# Shaping a minibinder against VirB7

The target is VirB7, a putative lipoprotein of a type IV secretion system from Alphaproteobacteria. Its binding site is a helical stretch with neighbouring loops.

Target sequence: MKRIVLAASAALTLAACQPATEPLDGRWQVQQIAGASLGEDVDIWMAFDTANETITGFTGCNDFTAPLSSFSETIAIGPVSEVPAECASIAAATDEQRFLMVLPQVQRQILRGRSLELLPAASGSETLIRLRREDAEG

The starting minibinder, 65 residues long: NEEILQSFLNLAKRIMRYAKSKGISGEEIYERILKHVKENPEKFNGLAEEIIKQLEERREEFLAA

Modelled complex:
Amino acid sequence: MKRIVLAASAALTLAACQPATEPLDGRWQVQQIAGASLGEDVDIWMAFDTANETITGFTGCNDFTAPLSSFSETIAIGPVSEVPAECASIAAATDEQRFLMVLPQVQRQILRGRSLELLPAASGSETLIRLRREDAEG
Amino acid sequence: NEEILQSFLNLAKRIMRYAKSKGISGEEIYERILKHVKENPEKFNGLAEEIIKQLEERREEFLAA
């Protein structure tokens, strides 16, 4: 009597598929841009909304939005829209410039738990932006 | 490259104009910008030495920005 073996095995195998891109959703704190940390008291963050294909965030100086397209590890960030504002410091102005210069180059993402890396297209290239999930401390 | 270099030099002029509009002396802001580049060379795409050179060679231009 071999009635119970086949159905259970198939279901468990399918449950082990790799995660989709929706773990990308939520708010992420920028830690490094092109391998360099942000200035003291500079705050840059990005919130991904894959269902609505948008990014919202803060550049260190300005609130911003951008179009988002993602599929598996492939990601594209469209033109940034921001309301011009005054930066609080030279460090914030510098880090905003660095952030905005690398965003258009982002074409891949690697997500590992609470860490997110945004990378250019070329295999073996260095990370453009390193981020940490803002809710990770919770 | 030349476009990235010009982008950082334009940023320096914008910082100068804004800070002077807030009543900070042009010499004080110029020195803070120069110090920031010298202390954070890794942030400038390998162009920190060239940025410093331009800031110093064109000091009066930046002070007048």

The target's helical surface presents I90, A91, A93, T94, D95, Q97, R98 and M101, while loops supply A36 to G39, E86 and C87. Every structure and verdict here comes from prediction, not from measurement.

Each round makes one change to the working design, meaning the best binder so far.

## 1. What does H36T do in the binder's second helix?

H36T is predicted to impair binding severely. The histidine rests against target I90 and A91 and hydrogen-bonds to T94, whereas the threonine variant cannot be placed reliably on the target. Threonine is probably too short to cover this patch, and H36 stays.

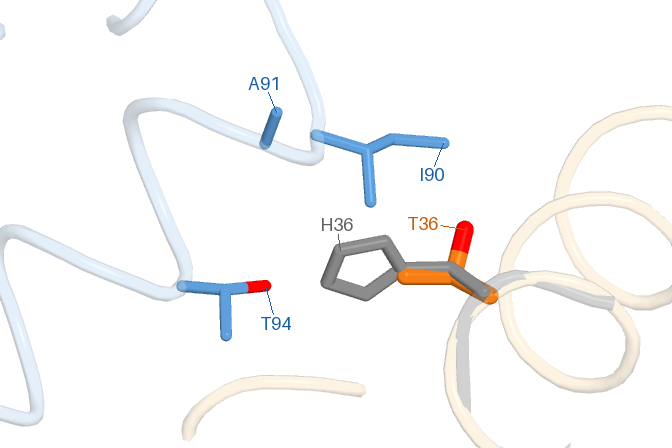
H36T beside target I90, A91 and T94, with the old side chain gray, the new one orange and target residues blue. In every panel, a dashed line is a polar contact in that particular model; the text follows the consensus of the predictions, so the two can differ.

## 2. What happens when K43E reverses a charge in the binder's loop?

The change is expected to hurt badly. K43 forms a salt bridge with target D95 and lies against R98, despite their shared positive charge. Glutamate gives no dependable model of the complex, perhaps because D95 repels it. Lysine is retained.

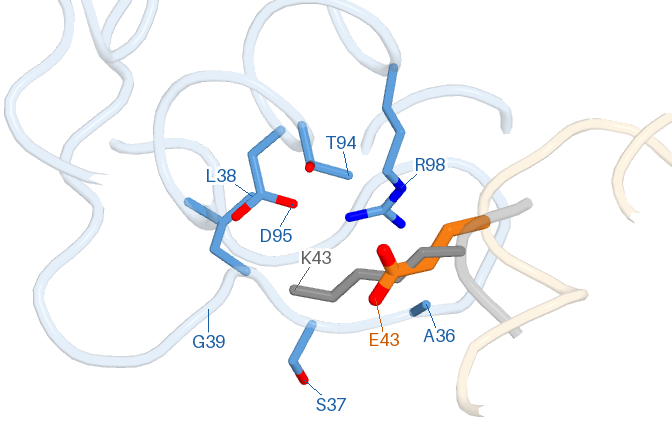
K43E with target D95, R98, T94 and the A36 to G39 loop.

## 3. How does L11F fare in the first helix?

It is predicted to be very damaging. Binder L11 sits against target A93 and Q97, but with phenylalanine the bound arrangement becomes uncertain. A rigid ring may fit poorly here, and the leucine remains.

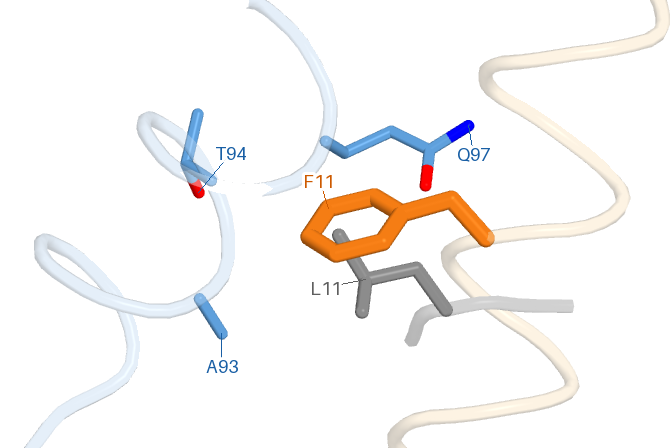
L11F near target A93, T94 and Q97.

## 4. What about a neutral side chain, K43N?

K43N is predicted to impair binding greatly and is dropped. Asparagine touches target R98 and hydrogen-bonds to it, but the salt bridge to D95 is gone. Elsewhere, binder L11 reaches target T94 and binder R32 reaches I90, while binder R14 loses its hydrogen bond to Q97. The gains apparently cannot replace the charge pair.

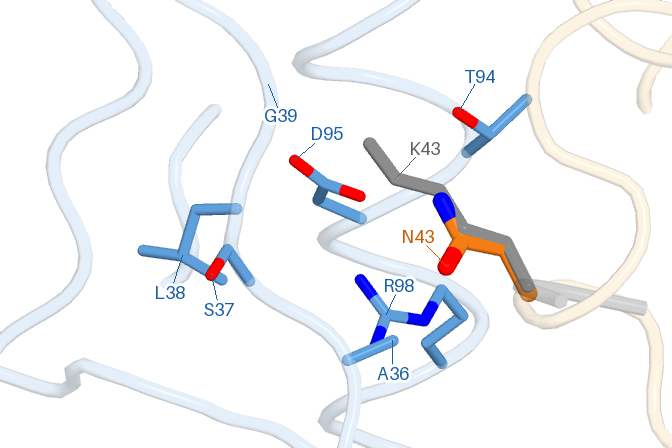
K43N among target D95, R98 and their neighbours.

## 5. What follows when F8M trades a ring for a flexible chain?

This is expected to hurt. F8, in the binder's first helix, lies against target Q97 and M101, which methionine only grazes. A broad ring seems to cover that surface better, so phenylalanine stays.

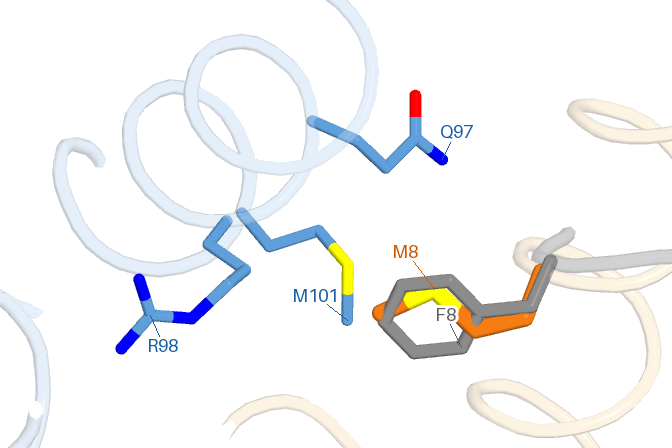
F8M alongside target Q97, R98 and M101.

## 6. How does the branched side chain of F8I compare?

F8I is predicted to be strongly damaging and is set aside. Isoleucine loses target M101 and scarcely meets Q97. Binder R14 also loses its hydrogen bond to Q97, although binder K43 gains one to the backbone of target S37. Position 8 appears to need reach as well as hydrophobicity.

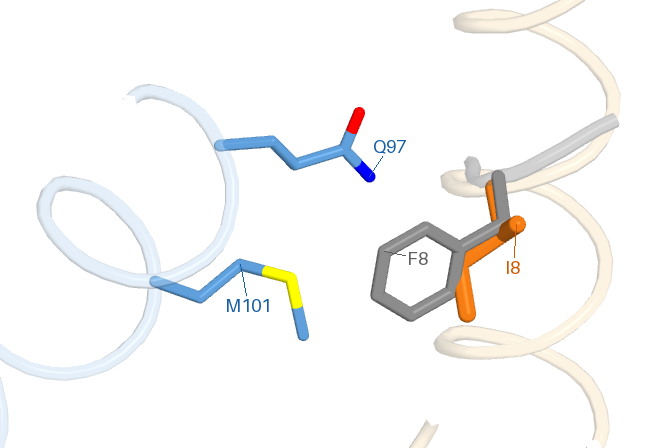
F8I with target Q97 and M101.

## 7. What is the effect of F44E in the binder's loop?

It is expected to hurt a great deal. F44 leans on target T94, and the glutamate variant has no convincing placement. Losing a nonpolar contact and adding a charge that is costly to bury could each contribute. F44 is kept.

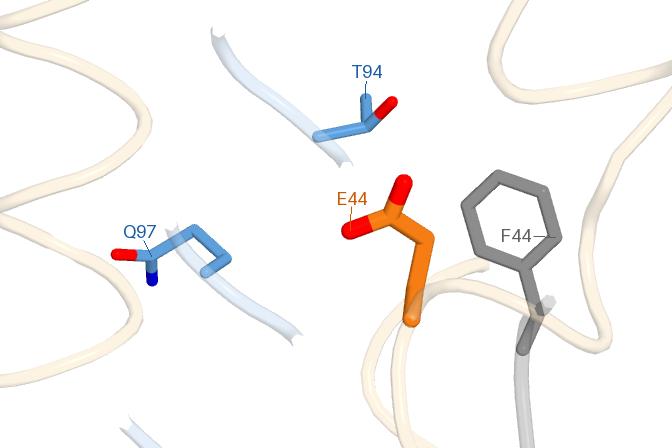
F44E near target T94 and Q97.

## 8. What does a nonpolar ring do in H36F?

H36F is predicted to improve binding and enters the working design. Phenylalanine keeps the contacts with target I90 and A91 and presses against T94, where histidine makes a hydrogen bond. Binder R14's hydrogen bond to target Q97 also disappears. Nonpolar coverage of this patch seems worth more than the lost bonds.

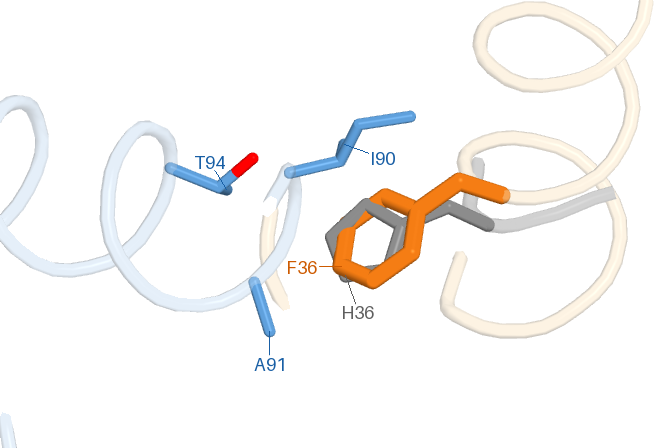
H36F beside target I90, A91 and T94.

## 9. How does the smaller hydrophobic residue of F36V perform?

F36V is predicted to be highly damaging, so F36 stays. Phenylalanine spans target I90, A91 and T94, while valine yields no trustworthy complex. Like threonine, valine is short and branches next to the backbone, which may limit its reach and weaken the helix.

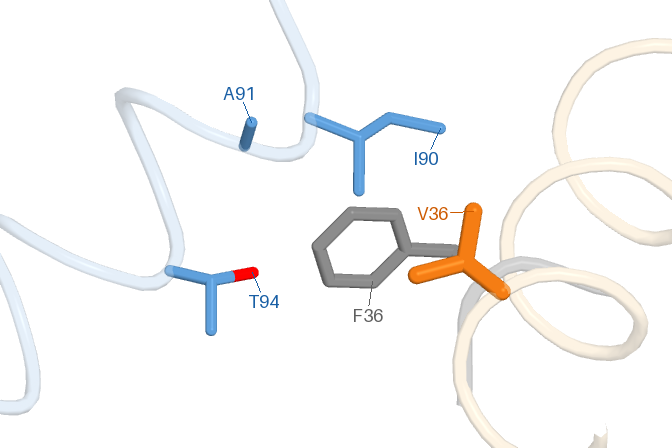
F36V overlaid on the earlier design's pose, with target I90, A91 and T94.

## 10. And the larger ring of F36W?

This change is expected to hurt considerably and is not kept. Tryptophan still meets target I90 and A91, and hydrogen-bonds to T94 instead of packing against it. Histidine makes the same contacts, so they do not explain the size of the loss. The double ring may simply fit awkwardly.

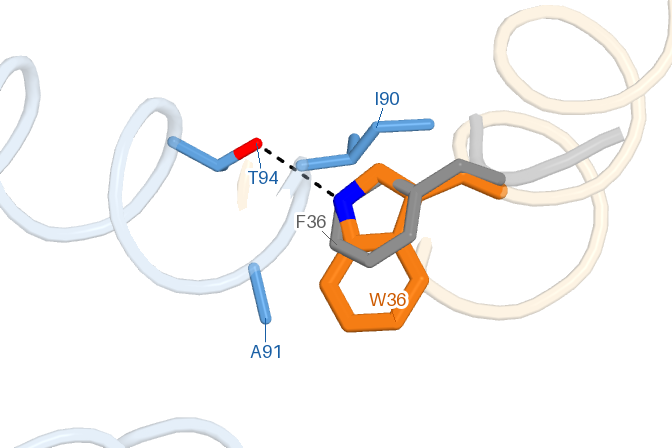
F36W next to target I90, A91 and T94.

## 11. What does L11F do with F36 in place?

L11F is again predicted to impair binding sharply, and leucine stays. The ring keeps target A93 and Q97 and adds T94. Meanwhile target I90 loses contact with binder I15 and meets binder R32. The extra bulk may shift the binder, a reminder that an added contact need not mean a better fit.

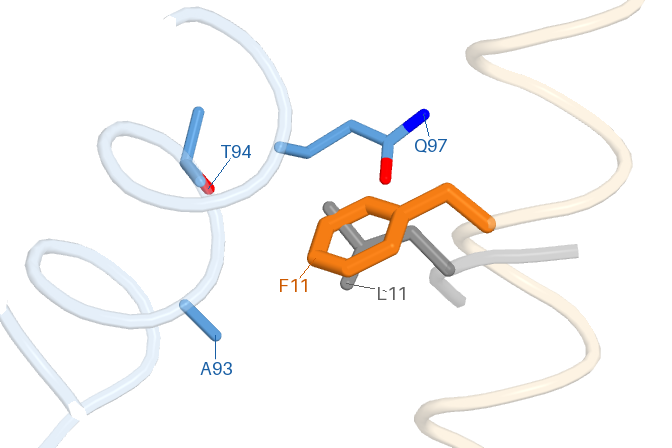
L11F with target A93, T94 and Q97.

## 12. What happens when I15R adds a charge to the first helix?

The change is predicted to be severely damaging. Binder I15 nestles against the nonpolar target residues I90 and A93, and with arginine no reliable binding mode emerges. That patch probably offers nothing to compensate for burying a charge. Isoleucine remains.

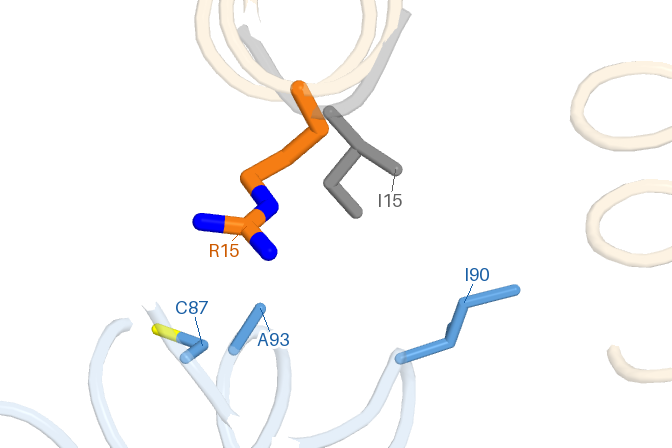
I15R overlaid on the earlier design's pose, with target C87, I90 and A93.

## 13. How does the polar side chain of L11N fare?

L11N is expected to hurt greatly and is discarded. Leucine's packing against target A93 and Q97 gives way to a complex too uncertain to interpret. Asparagine branches much as leucine does, so its polarity, smaller size or weaker preference for helices may be responsible.

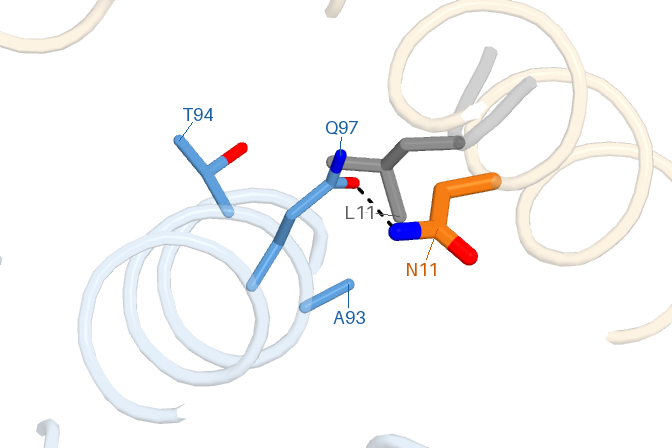
L11N beside target A93, T94 and Q97.

## 14. What comes of enlarging a ring with F8W?

F8W is predicted to be advantageous and joins F36 in the working design. Phenylalanine at this stage touches target Q97, R98 and M101. Tryptophan keeps these and extends to T94, and a backbone hydrogen bond appears between binder S7 and target Q97. Taken with methionine and isoleucine, this suggests that the position rewards a wide aromatic face.

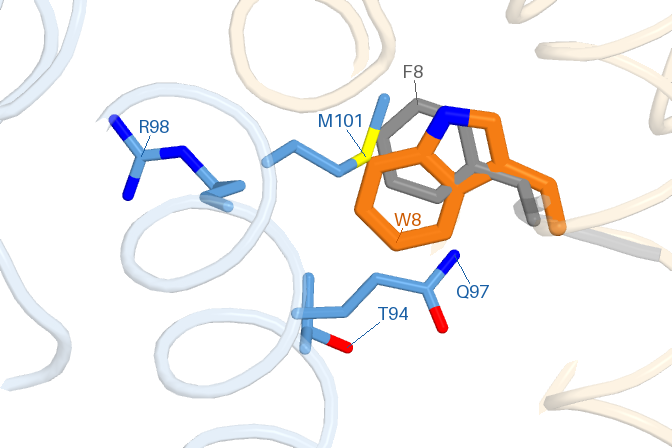
F8W among target T94, Q97, R98 and M101.

## 15. What does shortening a side chain with L11T do?

L11T is predicted to impair binding, so leucine is retained. Threonine only brushes target A93 and Q97, where leucine sits snugly. Binder S7 loses its hydrogen bond to Q97, and a new salt bridge from binder R14 to target E96 apparently does not make up for the looser fit.

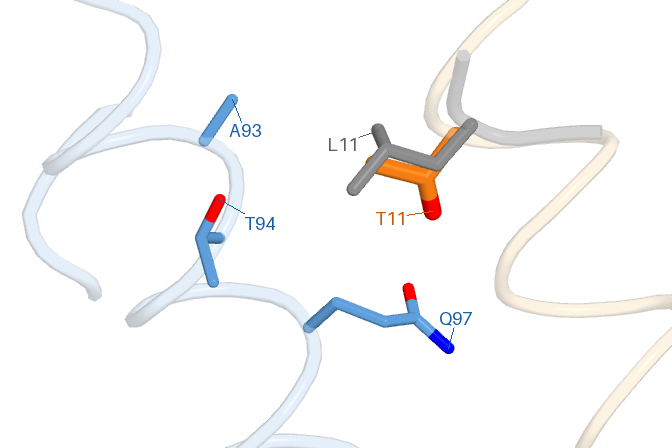
L11T near target A93, T94 and Q97.

## 16. How does the longer amide of K43Q perform?

It is expected to hurt substantially, and K43 stays. Lysine here lies against target T94 and R98 and pairs with D95, while glutamine keeps only the R98 contact. As with the other changes at this position, the salt bridge seems to matter more than relieving repulsion from R98.

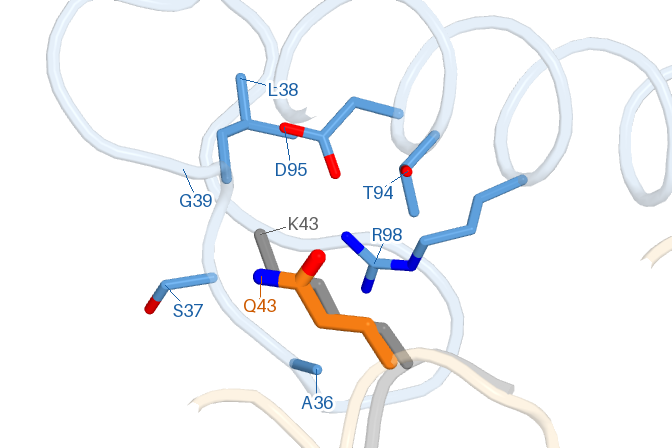
K43Q with target T94, D95, R98 and the A36 to G39 loop.

## What does this target want from a binder?

The best design of the series carries H36F and F8W, and is predicted to bind far better than the start.

Its sequence: NEEILQSWLNLAKRIMRYAKSKGISGEEIYERILKFVKENPEKFNGLAEEIIKQLEERREEFLAA

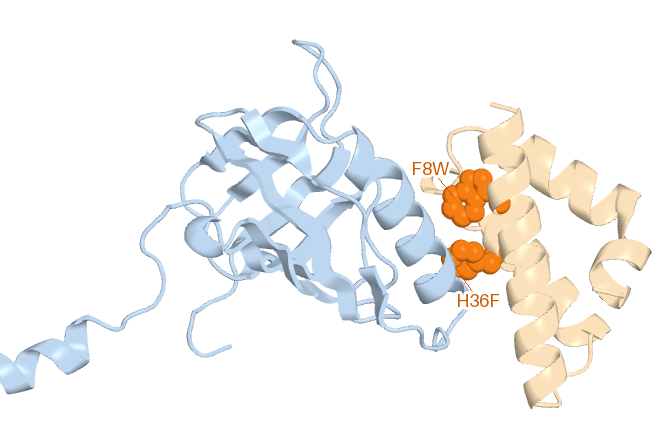
The whole final complex, with the target pale blue, the binder pale orange and the changed side chains, W8 and F36, as orange spheres.

The predictions favor nonpolar coverage of the target's helical surface, with each side chain sized to its place. In the confidently modelled final interface, binder position 8 does best with a broad tryptophan across target T94, Q97, R98 and M101. Position 36 prefers phenylalanine's single ring over I90, A91 and T94.

Binder L11 supplies a medium aliphatic side chain against target A93 and Q97, and I15 does the same against I90 and A93. In the binder's loop, the models favor a positive K43 to pair with target D95 and an aromatic F44 against T94. Binder I4, S7, Y18, I29 and I33 also touch the target, but their preferences are untested.

The predictions argue against methionine or isoleucine at 8, short branched residues or tryptophan at 36, and phenylalanine or small polar residues at 11. They also disfavor arginine at 15, glutamate at 44, and a neutral amide or an acid in place of the lysine at 43.